# Fitting a nanobody to the side of a helical bundle

A helical surface poses an awkward chemical problem for a binder. Its nonpolar side chains can be buried only by a partner of matching shape, and any charged groups covered along the way need something in exchange for the water they lose. The site considered here, on a four helix bundle protein from Bacteroidota, combined both features: a patch of alanines and larger aliphatic residues, bordered by lysine and glutamate.

Target sequence, possibly one domain of the full protein: MHNFRQLQIWKEGMAIAKATYLLINILPSKEKFGLISQISRCAVSVPSNVAEGSSRSSNKEFGHFLSIALGSLFELETQLLLSADLGFLTSEHIESLLTEIIQLQKKISTFKKTLI

Starting nanobody (VHH), 125 residues: QVQLQESGGGLVQAGGSLRLSCAASGHTSSIESMGWFRQAPGKEREFVGAILLRFGIASYADSVKDRFTISRDNAKNTVYLEMNNLKPEDTAVYYCAAIEELTIELPNEGKYDYWGQGTQVTVSS

This is the structural model for those sequences.
């Protein structure tokens, strides 16, 4: 059992990653190596970097990996908005997921501040 | 403890539509997703579709993908299965199911913790 599995930001990152994997099934198959690939990578990167940062010996290192996770959330937000702008997804498809992504961005930012 | 109650089943002609409801009660705040399964007489129970309650994102079995829609009303702790263009092969007992754990294995019936009693859907030709 690892400490990171009890972190709320890790649990939320896993939830967003799972929801994202279900959502990308709506994207056209021609995007397999385009948006599907990029969105998948960003979604997995979030909980992965939270977990990796938690294994490090210093708060400075943990904070660095949380910054990477936060960057991945901004990329994911952008890619979902782009997918909607291109007509691959509707506002209804992404509305709840975007809300959760933005909330996790805030939670990670706040958590990072406690590490200083 | 979570209890699930399906409603809305019945007899409908081929090409018709039907909307099933599943109301959850009890300790519902722990439920992460809800889904629908169906079982025709003499056959194994099969996955129909599921929805992540927080995100409103649903997945479907290939056989129903273009005809069925799952939605949720979190205020009422209820999910719906809207079935359109029904076919005789859709005849089955439809079961609502729920799971507390976040899991990527939504289609796998063995992962669902709670089950309703089922509601009969009969599609006549």
């Amino acid at each position: 059992m690892h400490n990171f599995r009890q972190l709320q930001i890790w649990k939320e990152g896993m939830a967003i990653a799972k929801a994202t994997y279900l959502l990308i099934n709506i994207l056209p198959s021609k995007e397999k190596f385009g948006l599907i690939s990029q969105i998948s990578r960003c979604a997995v990167s979030v909980p992965s970097n939270v977990a990796e940062g938690s294994s490090r010996s210093s708060n400075k290192e943990f904070g660095h990996f949380l910054s990477i996770a936060l960057g991945s959330l901004f990329e994911l937000e952008t890619q979902l908005l782009l997918s909607a702008d291109l007509g691959f997804l509707t506002s209804e498809h992404i509305e709840s997921l975007l809300t959760e992504i933005i909330q996790l961005q805030k939670k990670i930012s706040t958590f990072k501040k406690t590490l200083i | 403890q979570v209890q699930l109650q399906e409603s809305g089943g019945g007899l409908v002609q081929a090409g018709g539509s039907l909307r099933l409801s599943c109301a959850a009660s009890g300790h519902t705040s722990s439920i992460e997703s809800m889904g629908w399964f169906r079982q025709a007489p003499g056959k194994e129970r099969e996955f129909v579709g599921a929805i992540l309650l927080r995100f409103g994102i649903a997945s479907y079995a290939d056989s129903v993908k273009d005809r069925f829609t799952i939605s949720r009303d979190n205020a009422k702790n209820t999910v719906y299965l809207e079935m359109n263009n029904l076919k005789p092969e859709d005849t089955a007992v439809y079961y609502c199911a729920a799971i507390e754990e976040l899991t990527i294995e939504l289609p796998n019936e063995g992962k669902y913790d709670y089950w309703g009693q089922g509601t009969q859907v009969t599609v006549s030709s």

Residues are numbered sequentially along each chain, not by an antibody scheme. All structures and outcomes here were computed by a model, not measured in an assay.

In the starting complex, the binder's CDR2 loop laid Leu52, Phe55 and Ile57 across the nonpolar patch, while its Arg54 formed salt bridges to target Glu12 and Glu100. From CDR3, Leu102 and Leu106 reached the helix bearing target Ala15, Lys18 and Leu22. Framework Arg72 hydrogen-bonded to target Ser96. Each trial was compared with the parent sequence, meaning the highest-ranked design up to that point.

## The CDR3 side of the interface

Trial 1 made the swap I104E, replacing a CDR3 isoleucine that only grazed target Lys18. The variant ranked worse and was not kept. The model could not place it on the target with confidence, so no new contacts could be read. A glutamate near a lysine might seem an easy salt bridge, but a carboxylate is costly to strip of water, and this position may have needed the branched, nonpolar shape it lost.

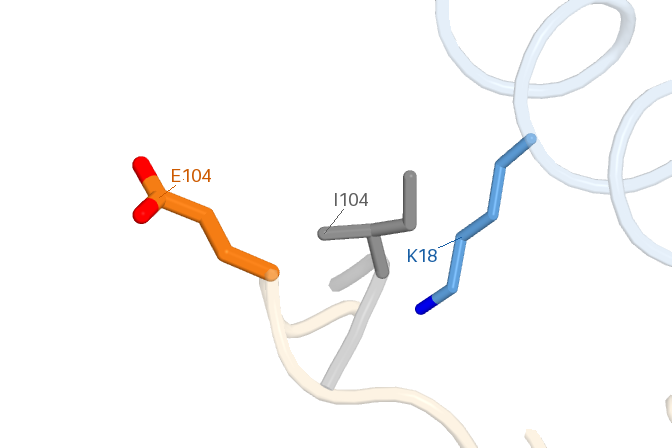
The I104E swap beside target Lys18, with the old side chain in gray, the new one in orange and target residues in blue. These views use one predicted model apiece and draw its polar contacts as dashes; some don't hold up in repeat predictions, and the text doesn't count them.

In trial 2, L102Y put an aromatic ring in place of a leucine that rested against target Ala15 and Lys18. Predicted binding was about the same, and the parent sequence stayed. The tyrosine only brushed Ala15 and no longer engaged Lys18. The position evidently had room for a larger residue, but the extra bulk appeared to find no useful surface.

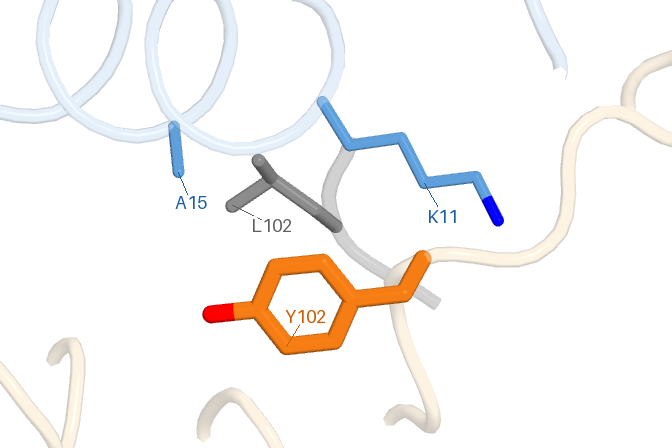
L102Y near target Lys11 and Ala15, with the old binder superimposed on the new pose.

Binder Leu106 lay against target Leu22, and trial 3 replaced it through L106E. Computed binding hardly moved, so the leucine was retained. The glutamate made no lasting contact with the target, but binder Ile104 now met Leu22. That neighbor may have made up for the lost nonpolar contact.

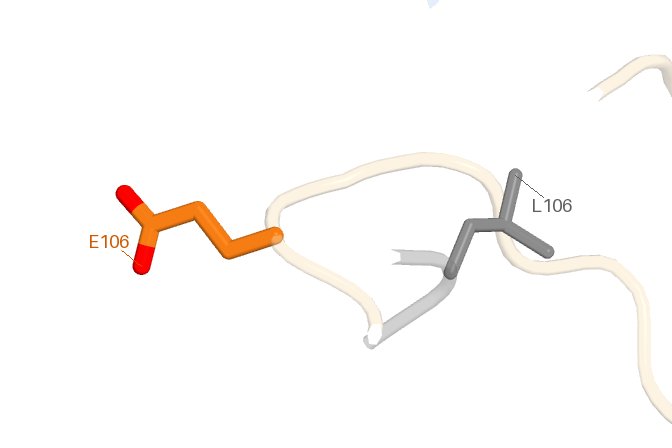
L106E, with the old binder superimposed on the new pose and no target residue close enough to draw.

## CDR2 over the nonpolar patch

Trial 4 tested L52W, at a leucine that covered target Ala19 and Leu22. This variant was expected to be a weaker binder and was set aside. No reliable complex emerged. Alanine leaves only a shallow hollow on a helix, and a rigid indole was probably too large for the space that leucine had filled.

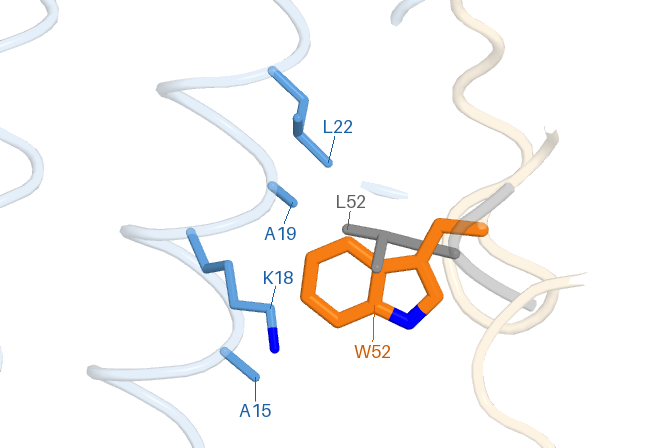
L52W alongside target Ala15, Lys18, Ala19 and Leu22.

The swap in trial 5 was I57M, where the binder's isoleucine touched target Ala19, Leu22 and Leu23. Predicted binding was weaker, and Ile57 remained. The placement of the variant was uncertain. Methionine is also nonpolar and similar in volume, which suggests that shape mattered: a compact, branched side chain may have suited this surface better than a long, flexible one.

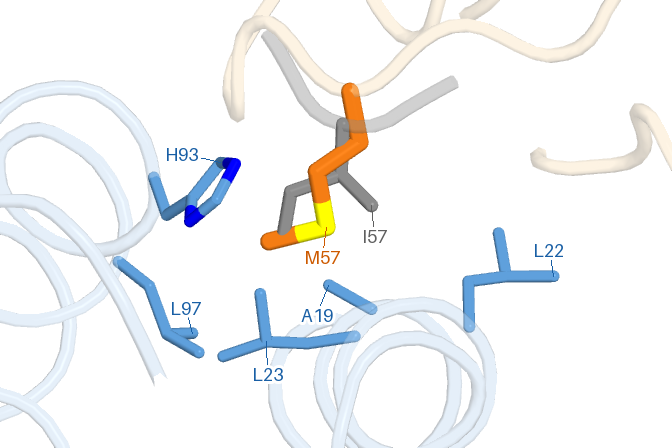
I57M among target Ala19, Leu22, Leu23, His93 and Leu97.

Trial 6 introduced F55L. The original phenylalanine spanned two target helices, contacting Ala15 and Ala19 on one and Leu97 and Glu100 on the other. Computed binding went down sharply, and the swap was discarded. The model found no convincing arrangement for the pair. Leucine preserved the nonpolar character, but probably lacked the reach and flat face needed to fill the space between the helices.

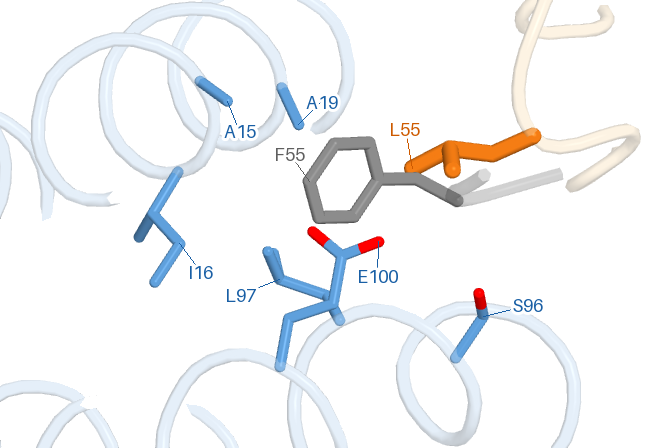
F55L with target Ala15, Ile16, Ala19, Ser96, Leu97 and Glu100.

## Along the helix from Ala15 to Leu22

Trial 7 returned to binder Leu102, still lying against target Ala15 and Lys18, with L102V. The variant ranked better and became the parent sequence. Valine kept both contacts, and its backbone now hydrogen-bonded to Lys18. Elsewhere, binder Ile104 settled against target Leu22, and binder Arg54 added close packing to its salt bridge with target Glu100. The shorter side chain plausibly let the loop sit more snugly on the helix, an advantage that neither leucine nor tyrosine had offered.

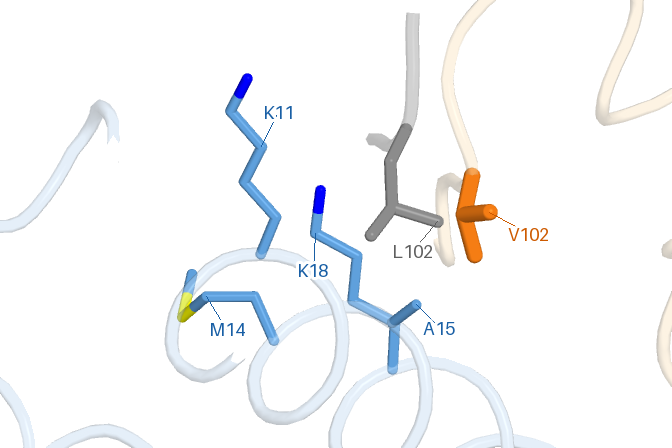
L102V next to target Lys11, Met14, Ala15 and Lys18.

Two swaps arrived together in trial 8, S33G + I104T. Ser33, in the binder's CDR1, had no persistent contact with the target, whereas Ile104 by now touched target Lys18 and Leu22. Predicted binding was stronger, and both swaps were carried forward. Gly33 likewise stayed clear of the target, and Thr104 kept the contacts of isoleucine. Threonine retains a branch at the beta carbon while adding a hydroxyl, which might suit the border between a lysine and a leucine, and glycine might have eased the binder's own loop arrangement. Neither swap was tried alone, so the gain could not be assigned to either.

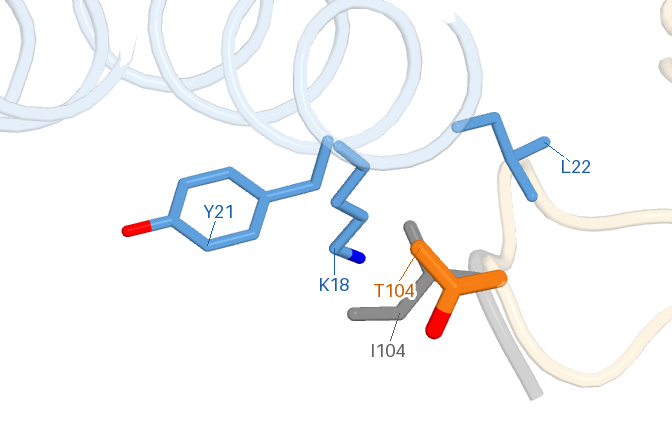
The I104T swap beside target Lys18, Tyr21 and Leu22.

Trial 9 applied F55W to the new parent sequence, in which Phe55 touched target Ile16 as well as Ala15, Ala19, Leu97 and Glu100. By the model, the variant was far less likely to bind, and phenylalanine stayed. No dependable pose was obtained. With both the smaller leucine and the larger tryptophan faring badly, the simplest inference was a space closely matched to a single phenyl ring.

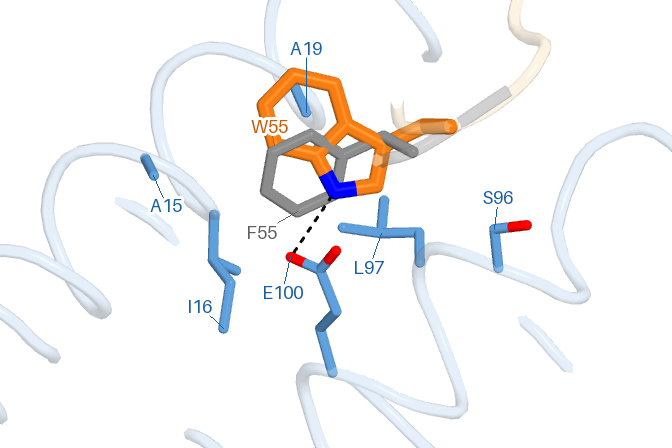
F55W with target Ala15, Ile16, Ala19, Ser96, Leu97 and Glu100.

In trial 10, T104S removed a methyl group from the threonine that contacted target Lys18 and Leu22. The result ranked far worse, leaving Thr104 in place. The model no longer settled on a clear complex. Since serine kept the hydroxyl, that group alone was not enough. Isoleucine and threonine share a beta branch that both serine and glutamate lack, and this branch may have supplied nonpolar contact, restrained the loop, or both.

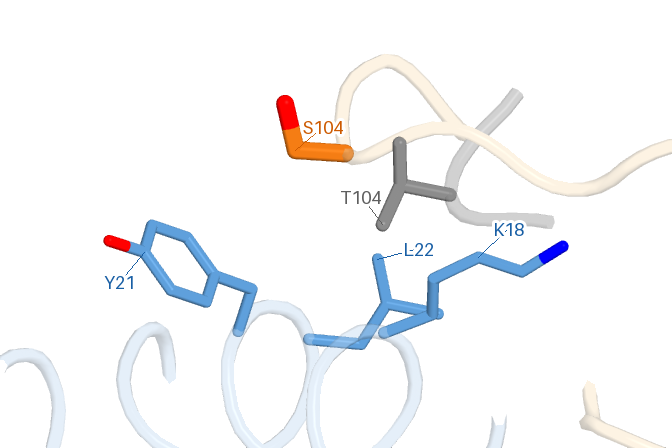
T104S near target Lys18, Tyr21 and Leu22.

Trial 11 made the swap L106M, at the binder leucine resting on target Leu22. Computed binding fell steeply, and the parent sequence was unchanged. The variant could not be positioned reliably. The contacts did not explain why this mild substitution cost so much when glutamate had been tolerated in trial 3. The parent sequences differed, however, and Thr104 may have been less able than Ile104 to compensate for a change at position 106.

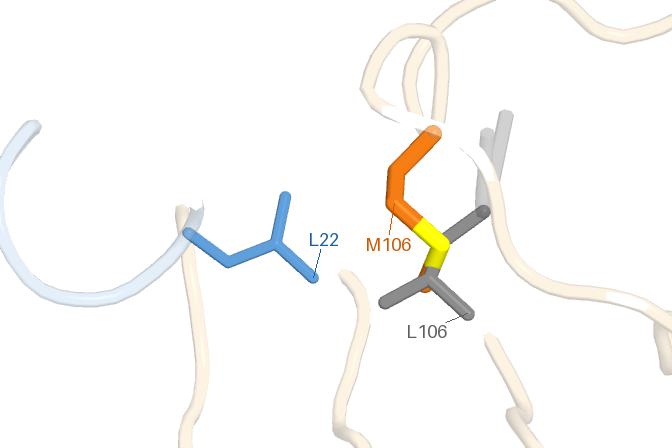
L106M beside target Leu22.

Trial 12 examined L52F, again at the leucine over target Ala19 and Leu22. The variant was expected to be a weaker binder and was not adopted. Phenylalanine kept those contacts and also reached target Lys18, which gained a salt bridge to binder Glu32. But binder Arg54 lost its salt bridge to target Glu12, Val102 left target Ala15, and Thr104 left Lys18. The ring seemed to have shifted the binder, trading established contacts for new ones. Together with the tryptophan result, this suggested that position 52 had little room for aromatic bulk.

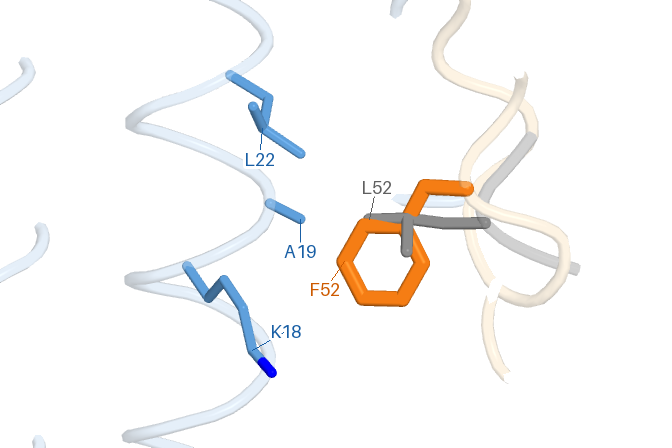
L52F against target Lys18, Ala19 and Leu22.

## The CDR2 turn

Trial 13 reversed a charge with R54E. The binder's arginine had formed salt bridges to target Glu12 and Glu100, and also lay closely against the latter. Predicted binding was much weaker, so arginine was kept. The model gave no trustworthy pose for the variant. The likely cause was electrostatic, since the swap removed a positive charge shared between acidic residues and put another carboxylate in its place.

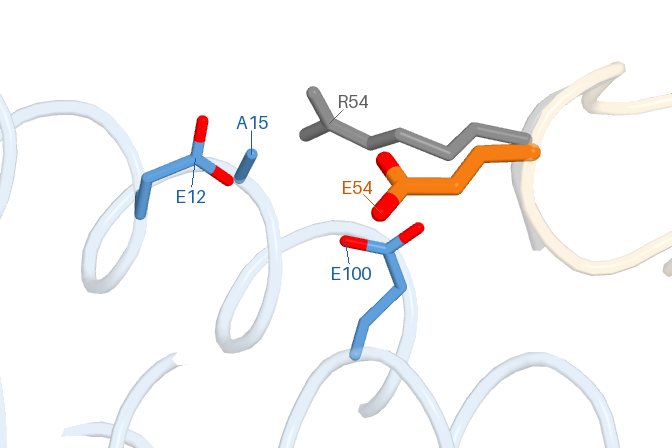
R54E near target Glu12, Ala15 and Glu100, with the variant superimposed on the earlier design's pose.

In trial 14, G56S gave a side chain to a binder glycine that made only glancing contact with target Ser96. This design ranked far worse and was dropped. Its position on the target was unresolved, and so slight an original contact could hardly account for the loss. Glycine can adopt backbone angles that strain other residues, and it may have allowed the turn that presented Phe55 and Ile57. Serine might also have crowded the nearby target helix.

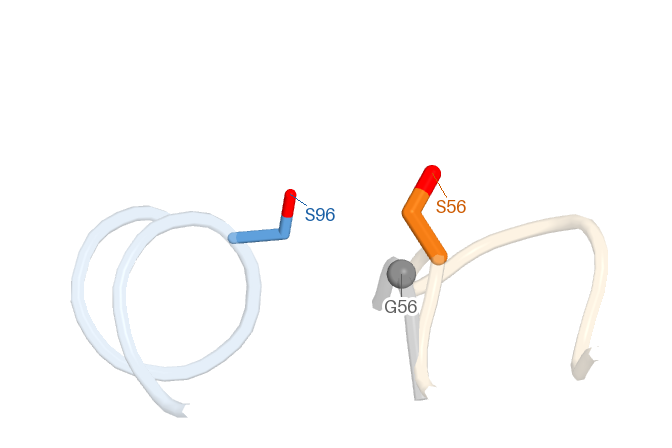
G56S next to target Ser96.

## CDR3 away from the contact surface

Trial 15 tested P107A, at a binder proline with no sustained target contact. Computed binding went up, and the variant became the parent sequence. Alanine did not engage the target either, and binder Arg54 lost its close packing against target Glu100 while keeping its salt bridges. The contacts therefore did not explain the gain. Releasing proline's constraint on the backbone may have helped the neighboring CDR3 residues to settle.

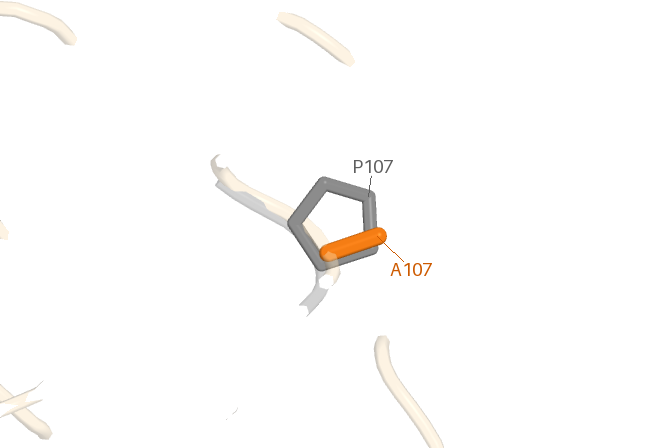
P107A, with no target residue near enough to be shown.

The swap in trial 16, I99S, replaced a binder isoleucine that did not regularly touch the target. The variant ranked about the same, and Ile99 was retained. Serine also stayed out of the interface, which probably explained why a marked change in size and polarity mattered so little.

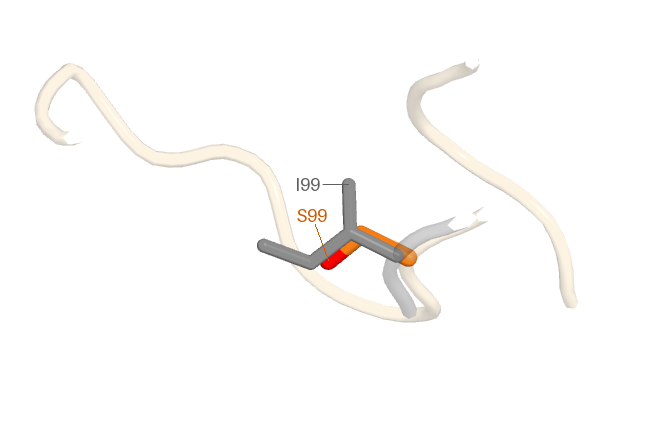
I99S, with no target residue within drawing distance.

Trial 17 made E100L at the binder's own Glu100, which had no stable contact with the target. Predicted binding was essentially unchanged, and the swap was not kept. The leucine found no partner on the target. Added nonpolar surface presumably offered little where there was nothing to bury it against.

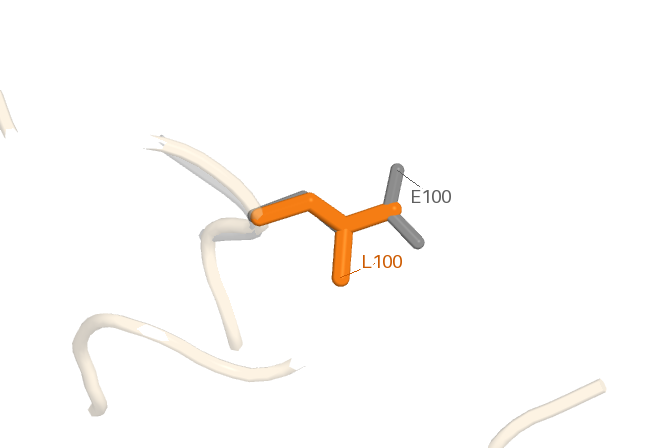
The binder's E100L swap, with no target residue close enough to appear.

## The resulting complex

The best design overall came from trial 15 and carried S33G + L102V + I104T + P107A. It ranked far better than the starting nanobody, and its interface was predicted with confidence.

Final sequence: QVQLQESGGGLVQAGGSLRLSCAASGHTSSIEGMGWFRQAPGKEREFVGAILLRFGIASYADSVKDRFTISRDNAKNTVYLEMNNLKPEDTAVYYCAAIEEVTTELANEGKYDYWGQGTQVTVSS

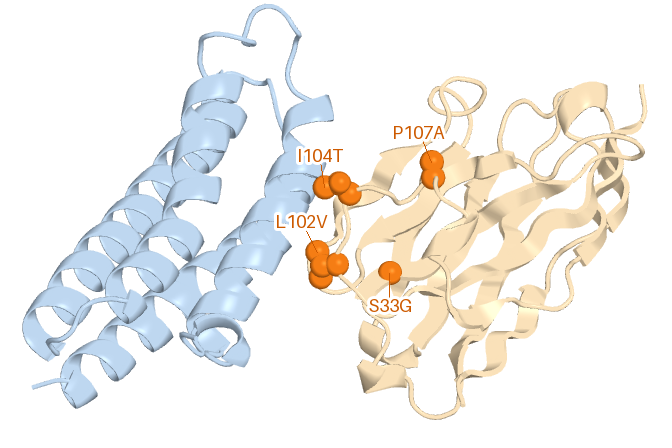
The whole final complex, with the target in pale blue, the binder in pale orange and the side chains that differ from the start as orange spheres.

## What this target wants from a binder

The predictions favored a closely fitted nonpolar core in CDR2. Binder position 55 called for phenylalanine, set among target Ala15, Ile16, Ala19, Leu97 and Glu100. Position 52 favored leucine over Ala19 and Leu22, and position 57 favored isoleucine against Ala19, Leu22, Leu23 and Leu97. Beside this core, the model preferred a positive charge at binder position 54, where arginine paired with target Glu12 and Glu100, and glycine at position 56. Framework Arg72 kept its hydrogen bond to target Ser96, although its importance was never tested.

In CDR3, the predictions favored compact, beta-branched residues: valine at 102 against target Ala15 and Lys18, and threonine or isoleucine at 104 against Lys18 and Leu22. Leucine was the safest choice at 106, and alanine was preferred to proline at 107. Binder positions 99 and 100 were indifferent to the swaps tried.

The changes to avoid, by the model, were aromatic bulk at 52, a negative charge at 54, a smaller or larger residue at 55, serine at 56, methionine at 57 or 106, and loss of the beta branch at 104. On this surface, the predictions rewarded a matching shape more than added size or hydrophobicity.